The target is the HTH-type transcriptional regulator YgaV from Burkholderiales, shown here as the stretch of sequence used for design: MSAKSVKQTETMQLDAELAAFCKAMGHPARLALLRFLSRHETCFFGDFSEIVPLSASTISQHLAVLEKAGLIRSSAERQRGCYCVDPKGLQRLRELMGRAIGPT
The starting binder is an 80-residue miniprotein: PSPIEEVERLFRALLEFFREVFGLTEEQERRAREIFRRFLRALREAGLEERAEEIFGANMPIIVAAFGQGEEERRRRRSQ

This is the structural model for those sequences.
């Protein structure tokens, strides 16, 4: 096992991590939800259909995509349907943004 | 809407999100818009406009990384 092989594996994981964030952000409805949630200091509970013109089931699917990517989180200590941006996920995204993915 | 219009809307939403959350400088926003314009020009020159959404999605990590170009260096200079 060479040092090149270990470093290449780490780089591929960082590239995959940024790609996963981008895949989650790559939908106008998901970005609208993210922008709305980012304006709140606390978790939001309420009717997301007032923010995006989509069915409740479609909105739930979009929120699940964002949560699985680590961009938003639900409150396990509060009522269900309470979502906010995940500060750890946003910080990680900022860190990955500052690192070039392959040659620029 | 056309594939180009969809990608333009997505890019604007993405830029607005990053500005709101990370506080992009005017230079970072200008650079991001320039990179996006070059991306659109490359699509047109290659005749790939109908695949704009697919190609933008595949290149989105590179575009997002460009938003943060210079951010890490700027923070290092202030820390020194």
């Amino acid at each position: 096992m060479s040092a090149k092989s270990v470093k290449q594996t780490e780089t591929m994981q960082l590239d995959a991590e940024l790609a996963a964030f981008c895949k989650a952000m790559g939908h106008p409805a998901r970005l609208a939800l993210l922008r709305f949630l980012s304006r709140h200091e606390t978790c939001f509970f309420g009717d997301f259909s007032e923010i995006v013109p989509l069915s409740a089931s479609t909105i739930s699917q979009h929120l699940a995509v964002l949560e699985k990517a680590g961009l938003i989180r639900s409150s396990a200590e509060r009522q269900r349907g309470c979502y906010c941006v995940d500060p750890k996920g946003l910080q990680r995204l900022r860190e990955l943004m500052g690192r070039a993915i392959g040659p620029t | 809407p056309s594939p180009i219009e969809e990608v333009e809307r997505l890019f604007r939403a993405l830029l607005e999100f990053f500005r709101e959350v990370f506080g992009l400088t005017e230079e970072q926003e200008r650079r991001a818009r320039e990179i996006f314009r070059r991306f659109l020009r490359a699509l047109r020159e290659a005749g790939l406009e109908e695949r704009a959404e697919e190609i933008f999605g595949a290149n989105m990590p590179i575009i997002v990384a460009a938003f943060g170009q210079g951010e890490e260096e700027r923070r290092r200079r202030r820390s020194q």

Nothing here was measured at the bench: the structures and the binding outcomes alike are computer predictions.

The site on the target is mostly greasy, with charge at one edge. One part is built from L18, A19, C22, M25, P28, L31 and L34, with R35 and R39 supplying positive charge. Another comes from a later helix, where L90, L93, R94 and M97 line up, followed by a loop containing A100 and I101. The starting binder met this surface with two helices. From helix 1, L10, A13, L14, F17, F18 and F22 lay against the hydrophobic residues, while E16 and E20 formed salt bridges with the arginines. From helix 3, M60, P61 and V64 covered the area around C22. Each mutant below was compared with the incumbent, the best design up to that point.

The first mutant carried two substitutions in helix 1, L to M at position 14 and F to L at position 22. Here's the takeaway for the pair: binding was predicted to deteriorate. In the incumbent, F22 sat against the target's L90, L93, R94 and M97; the leucine kept only L93 and M97. At position 14, contact with M25 disappeared and contact with L31 became marginal. M60 also lost its contact with M25. Leucine is smaller than phenylalanine and has no aromatic ring, which may have left part of the surface uncovered, but the pair can't be split into separate effects. The starting design remained the incumbent.

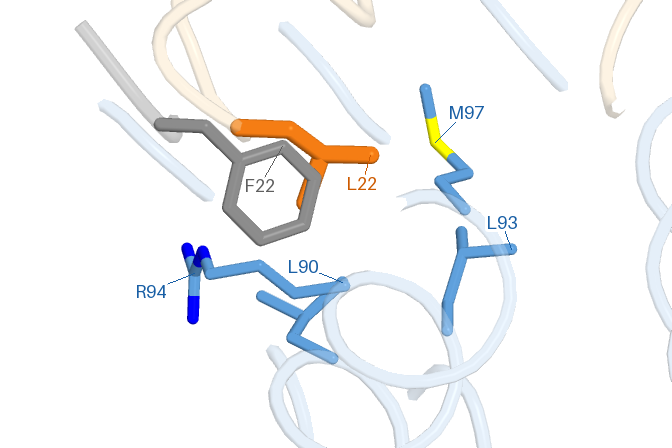
F22L in close-up, with the old side chain in gray, the new one in orange and target residues L90, L93, R94 and M97 in blue. Throughout, dashed lines are the polar contacts of just the one model drawn; the text follows the consensus of the predictions, so the two can differ.

Next came two substitutions in helix 3, G to V at position 57 and I to R at position 62. Given both, the model would expect binding that is improved. G57 had no steady contact with the target, whereas V57 rested against the target's G26. Position 62 had no steady target contact either before or after. The valine gave the binder a small hydrophobic side chain where there had been none, which may have helped, though the arginine was never tested apart from it. This double mutant became the incumbent.

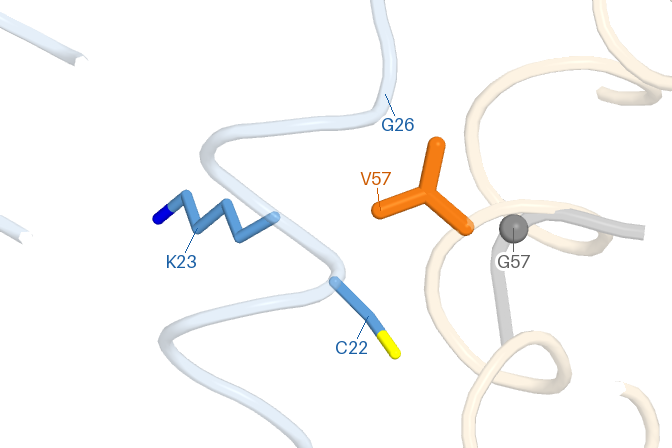
G57V in close-up, with target residues C22, K23 and G26.

On that background, Q was changed to E at position 69, toward the far end of helix 3. Introducing this substitution was predicted to keep the binder's affinity for the target about the same. Q69 had touched A100 in the target's loop, and E69 had no steady contact there. The swap exchanged a neutral polar side chain for a negatively charged one of similar size, and the lost contact was probably worth little. The incumbent stayed in place.

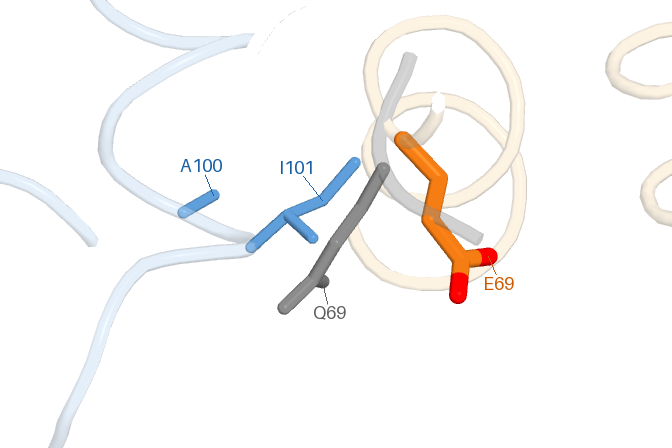
Q69E in close-up, with target residues A100 and I101.

The next mutant had F to Y at position 18, in helix 1. Binding with this substitution was predicted to worsen by a wide margin. F18 had lain against the target's M25, L93 and M97; Y18 kept only M97. Elsewhere, the binder's A65 picked up a contact with I101, which evidently didn't compensate. Tyrosine is phenylalanine plus a polar hydroxyl, and that group was probably unwelcome among such hydrophobic neighbors. The incumbent was unchanged.

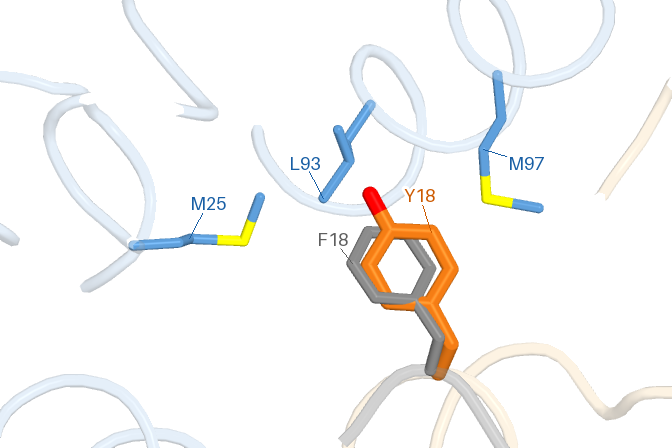
F18Y in close-up, with target residues M25, L93 and M97.

Then two substitutions were made together: F to W at position 22 in helix 1, and M to I at position 60 in helix 3. Here's the takeaway for the pair: predicted binding deteriorated badly. In the incumbent, F22 covered L93, R94 and M97, while M60 reached C22, M25 and G26. For the mutant, the modelling gave no arrangement of the complex that could be trusted, so there are no new contacts to interpret. Both changes altered side-chain shape at the interface, but which one did the damage is unknown. The incumbent held.

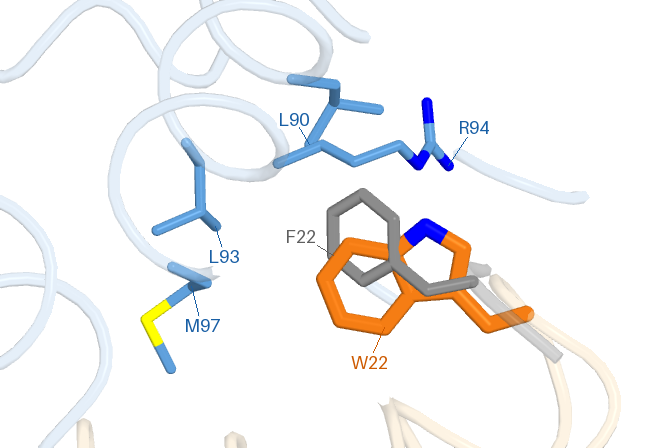
F22W in close-up, with target residues L90, L93, R94 and M97.

Position 17, also in helix 1, was changed from F to Y. Given this substitution, the model would expect binding that is improved. The tyrosine kept all of the phenylalanine's contacts, with M25, L31, L34 and R35 on the target. Two contacts appeared elsewhere: R9 with P28, and A65 with I101. This site mixes hydrophobic residues with a charged arginine, so an aromatic ring carrying a polar group may suit it better than a purely hydrophobic one. The mutant became the incumbent, now carrying V57, R62 and Y17.

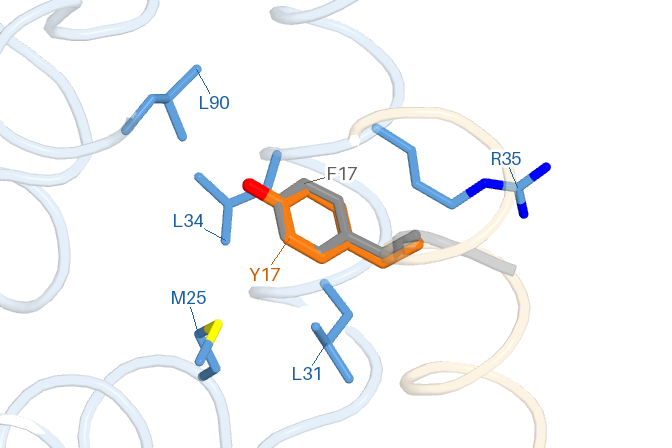
F17Y in close-up, with target residues M25, L31, L34, R35 and L90.

Two substitutions followed, L to H at position 10 near the start of helix 1, and Q to E at position 69. Introducing the pair was predicted to lower the binder's affinity for the target. H10 stayed against G26, H27 and P28, as L10 had, and its side chain gained a hydrogen bond to the backbone of the target's M25. V57 regained contact with G26, but R9 lost P28 and M60 lost G26. At position 69, a marginal touch on A100 vanished. Since Q69E had made little difference by itself on the earlier incumbent, L10H is the likelier source of the loss, perhaps because histidine is more polar than leucine. The incumbent stayed.

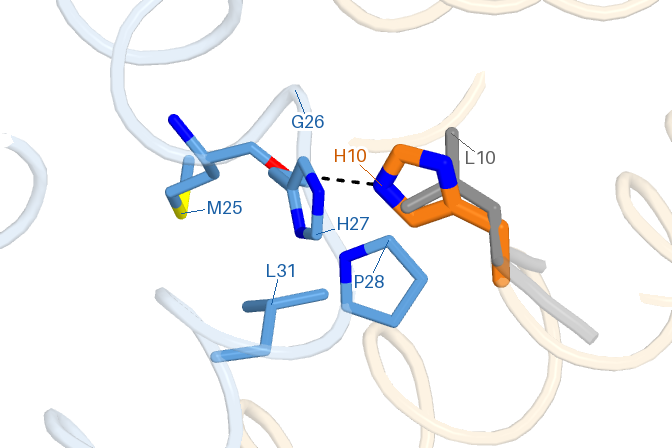
L10H in close-up, with target residues M25, G26, H27, P28 and L31.

The next mutant had M to L at position 60, in helix 3. Binding with this substitution was predicted to worsen sharply. M60 had touched C22, M25 and G26, and L60 held on to C22 alone. R9's contact with P28 went too. Both side chains are hydrophobic, so polarity isn't the issue; methionine is longer, and that extra reach may be what the site needs. The incumbent was retained.

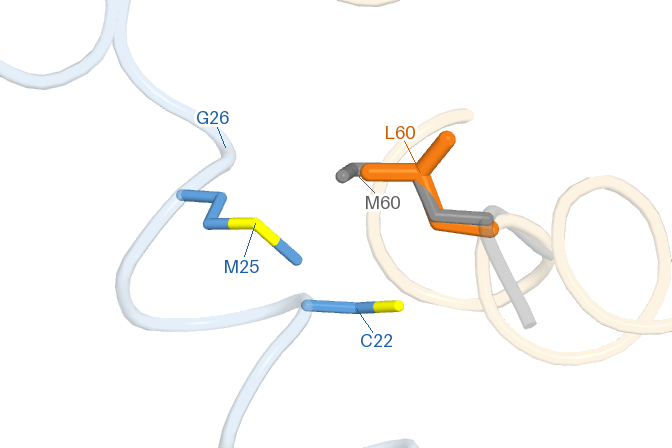
M60L in close-up, with target residues C22, M25 and G26.

Q to E at position 69 was then tried alone on the current incumbent. Here's the takeaway for this substitution: predicted binding held about steady. Q69 made only a slight contact with A100, and E69 made no steady one. As before, adding a negative charge here seemed to matter little, which fits a position at the margin of the interface. The incumbent didn't change.

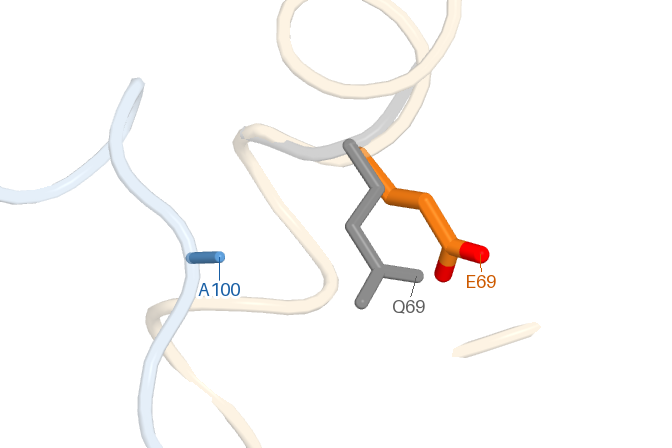
Q69E in close-up on the later incumbent, with target residue A100.

Position 51, in a loop of the binder, went from R to D. Given this substitution, the model would expect binding that is essentially unaltered. Neither residue had a steady contact with the target, so even a reversal of charge had little to act on. R9 did lose its contact with P28, a sign that this contact alone doesn't decide the outcome. The incumbent carried on.

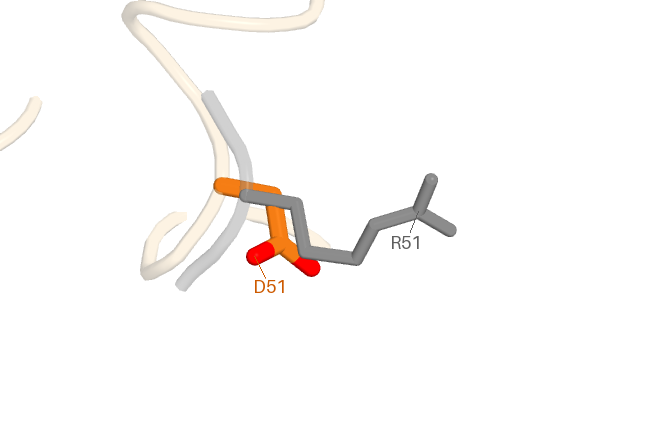
R51D in close-up, where no target residue is close enough to be drawn.

In helix 3, R was changed to Q at position 75. Introducing this substitution was predicted to keep the binder's affinity roughly where it was. Neither the arginine nor the glutamine made a steady contact with the target, so removing the positive charge probably cost nothing at the interface. The incumbent remained.

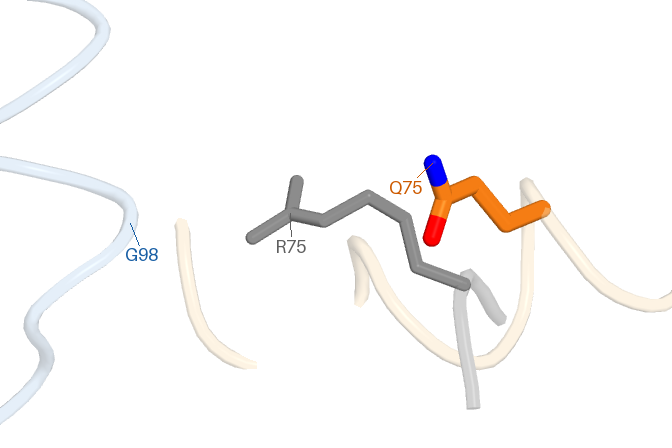
R75Q in close-up, with target residue G98.

The next mutant paired L to H at position 10 with M to L at position 60. Binding with both was predicted to worsen greatly. H10 again kept G26, H27 and P28 and made a side-chain hydrogen bond to the backbone of M25. L60 again kept C22 but not M25 or G26. V57 gained contact with G26, and R9 lost P28. M60L had already done serious harm by itself, so the shorter side chain could account for much of this result; the pair says little more about histidine. The incumbent stood.

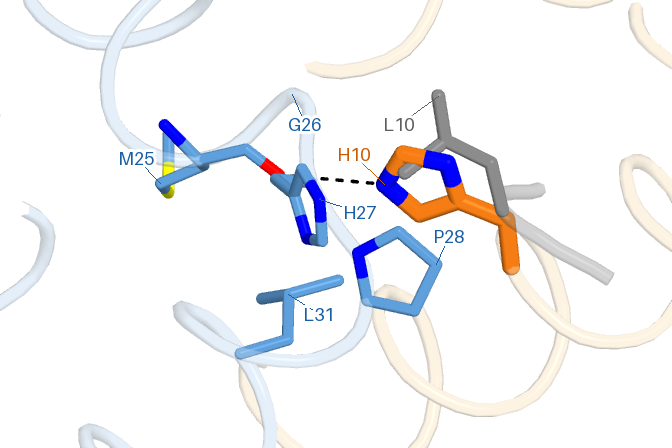
L10H in close-up from the double mutant, with target residues M25, G26, H27, P28 and L31.

At position 68, in helix 3, G became L. Here's the takeaway for this substitution: predicted binding deteriorated. G68 had only brushed the target's M97, while L68 made fuller contact with both M97 and I101. A65 lost its own contact with I101. More contact at the mutated position came with a poorer prediction, and the contacts don't explain why; the added bulk may have disturbed the fit around it. The incumbent was kept.

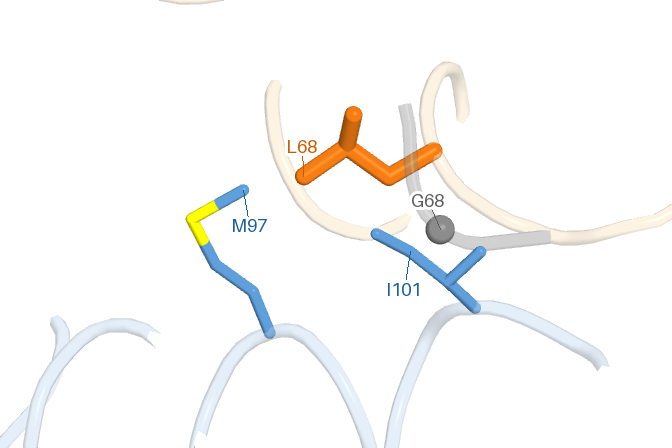
G68L in close-up, with the old binder laid onto the new pose and target residues M97 and I101.

F to I at position 22 came next. Given this substitution, the model would expect binding that is diminished. F22 had lain against L93, R94 and M97. I22 made only slight contact with L90, L93 and R94, and none with M97. The backbone of the neighboring V21 gained a hydrogen bond to R94, while R9 lost P28. Isoleucine is hydrophobic but smaller and not aromatic, so it probably filled this site less well. The incumbent was unchanged.

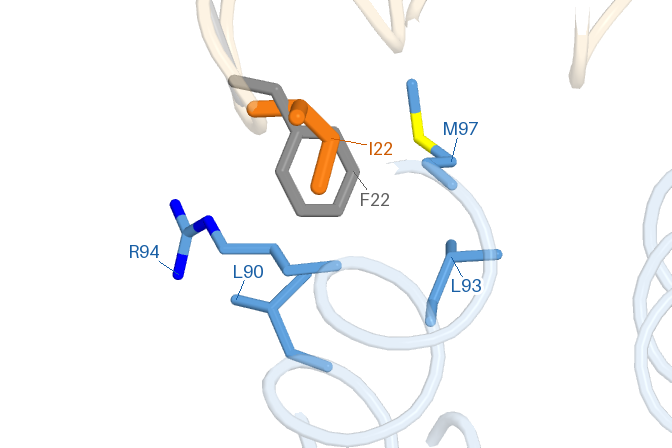
F22I in close-up, with target residues L90, L93, R94 and M97.

Position 69 was revisited, this time with Q to F. Introducing this substitution was predicted to keep the binder's affinity about level. The slight contact with A100 was lost, and the phenylalanine found no steady partner. R9's contact with P28 was lost as well. Neither a charge nor a large aromatic ring had much effect here, which suggests a spot of little consequence. The incumbent held its place.

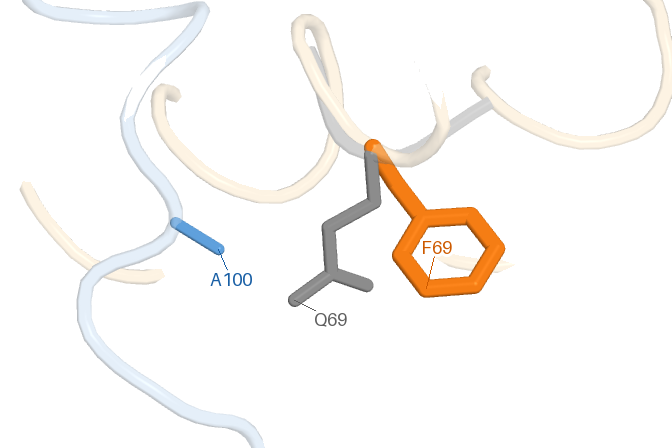
Q69F in close-up, with target residue A100.

Two substitutions were then combined, Y to F at position 17 and R to D at position 51. Binding with both was predicted to worsen. F17 kept all four of the tyrosine's contacts, M25, L31, L34 and R35, and D51 had none, as before. R9 lost P28. Because R51D had been nearly neutral by itself, the loss points to position 17, where the polar hydroxyl had been removed. The incumbent stayed.

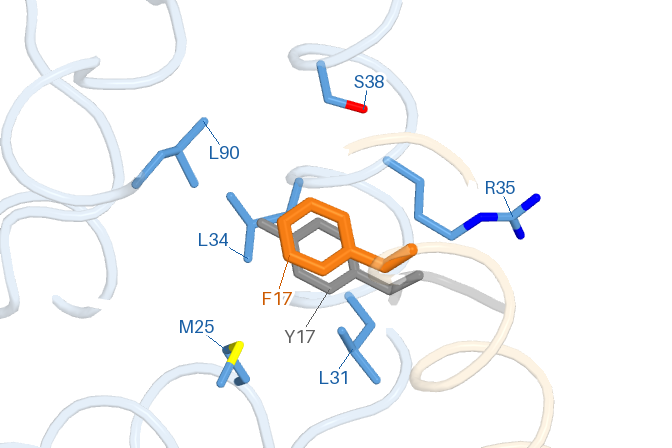
Y17F in close-up from the mutant that also carries R51D, with target residues M25, L31, L34, R35, S38 and L90.

Another mutant joined Y to F at position 17 with E to F at position 53, at the start of helix 3. Here's the takeaway for the pair: predicted binding deteriorated. F17 again matched the tyrosine's contacts. E53 had barely met G26, while F53 settled against P28, and V57 gained G26 as R9 lost P28. A new hydrophobic contact didn't rescue the design. Loss of the tyrosine's hydroxyl may have contributed, but E53F was never tested alone. The incumbent survived.

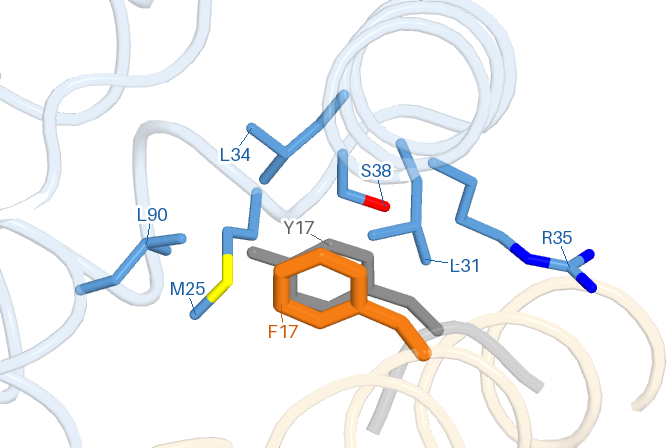
Y17F in close-up from the mutant that also carries E53F, with target residues M25, L31, L34, R35, S38 and L90.

The best design overall was therefore the starting binder with G57V, I62R and F17Y, and it was predicted to bind far better than the start: PSPIEEVERLFRALLEYFREVFGLTEEQERRAREIFRRFLRALREAGLEERAEEIFVANMPRIVAAFGQGEEERRRRRSQ

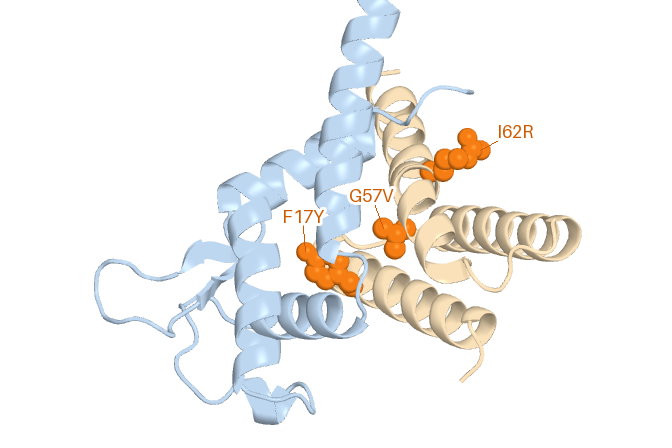
The whole final complex, with the target in pale blue, the binder in pale orange and the side chains that differ from the start as orange spheres.

What does this target want from a binder? The predictions favor a mostly hydrophobic helix 1 whose aromatic residues are matched to their surroundings. Position 18 should stay phenylalanine, because a hydroxyl among M25, L93 and M97 was costly. Position 17, beside R35, favors tyrosine. Position 22 favors phenylalanine for L93, R94 and M97: isoleucine was worse alone, while leucine and tryptophan failed only in combinations. Leucine looks preferable to histidine at position 10, though histidine was never tried alone.

On helix 3, position 60 favors methionine, long enough to reach C22, M25 and G26; leucine fell well short. Glycine is the better choice at position 68, where leucine's bulk didn't pay. Valine at 57 and arginine at 62 are worth keeping as a pair, since their separate contributions are unknown. E16 and E20, facing R35 and R39, are sensible places to keep negative charge, as are P61 and V64 for hydrophobic cover near C22, although none of these four was tested.

Positions 51, 69 and 75 tolerated the changes tried and offer room for other needs. The things to avoid are polar groups in the pocket around position 18, smaller side chains at 22 and 60, and the assumption that more contact means better binding.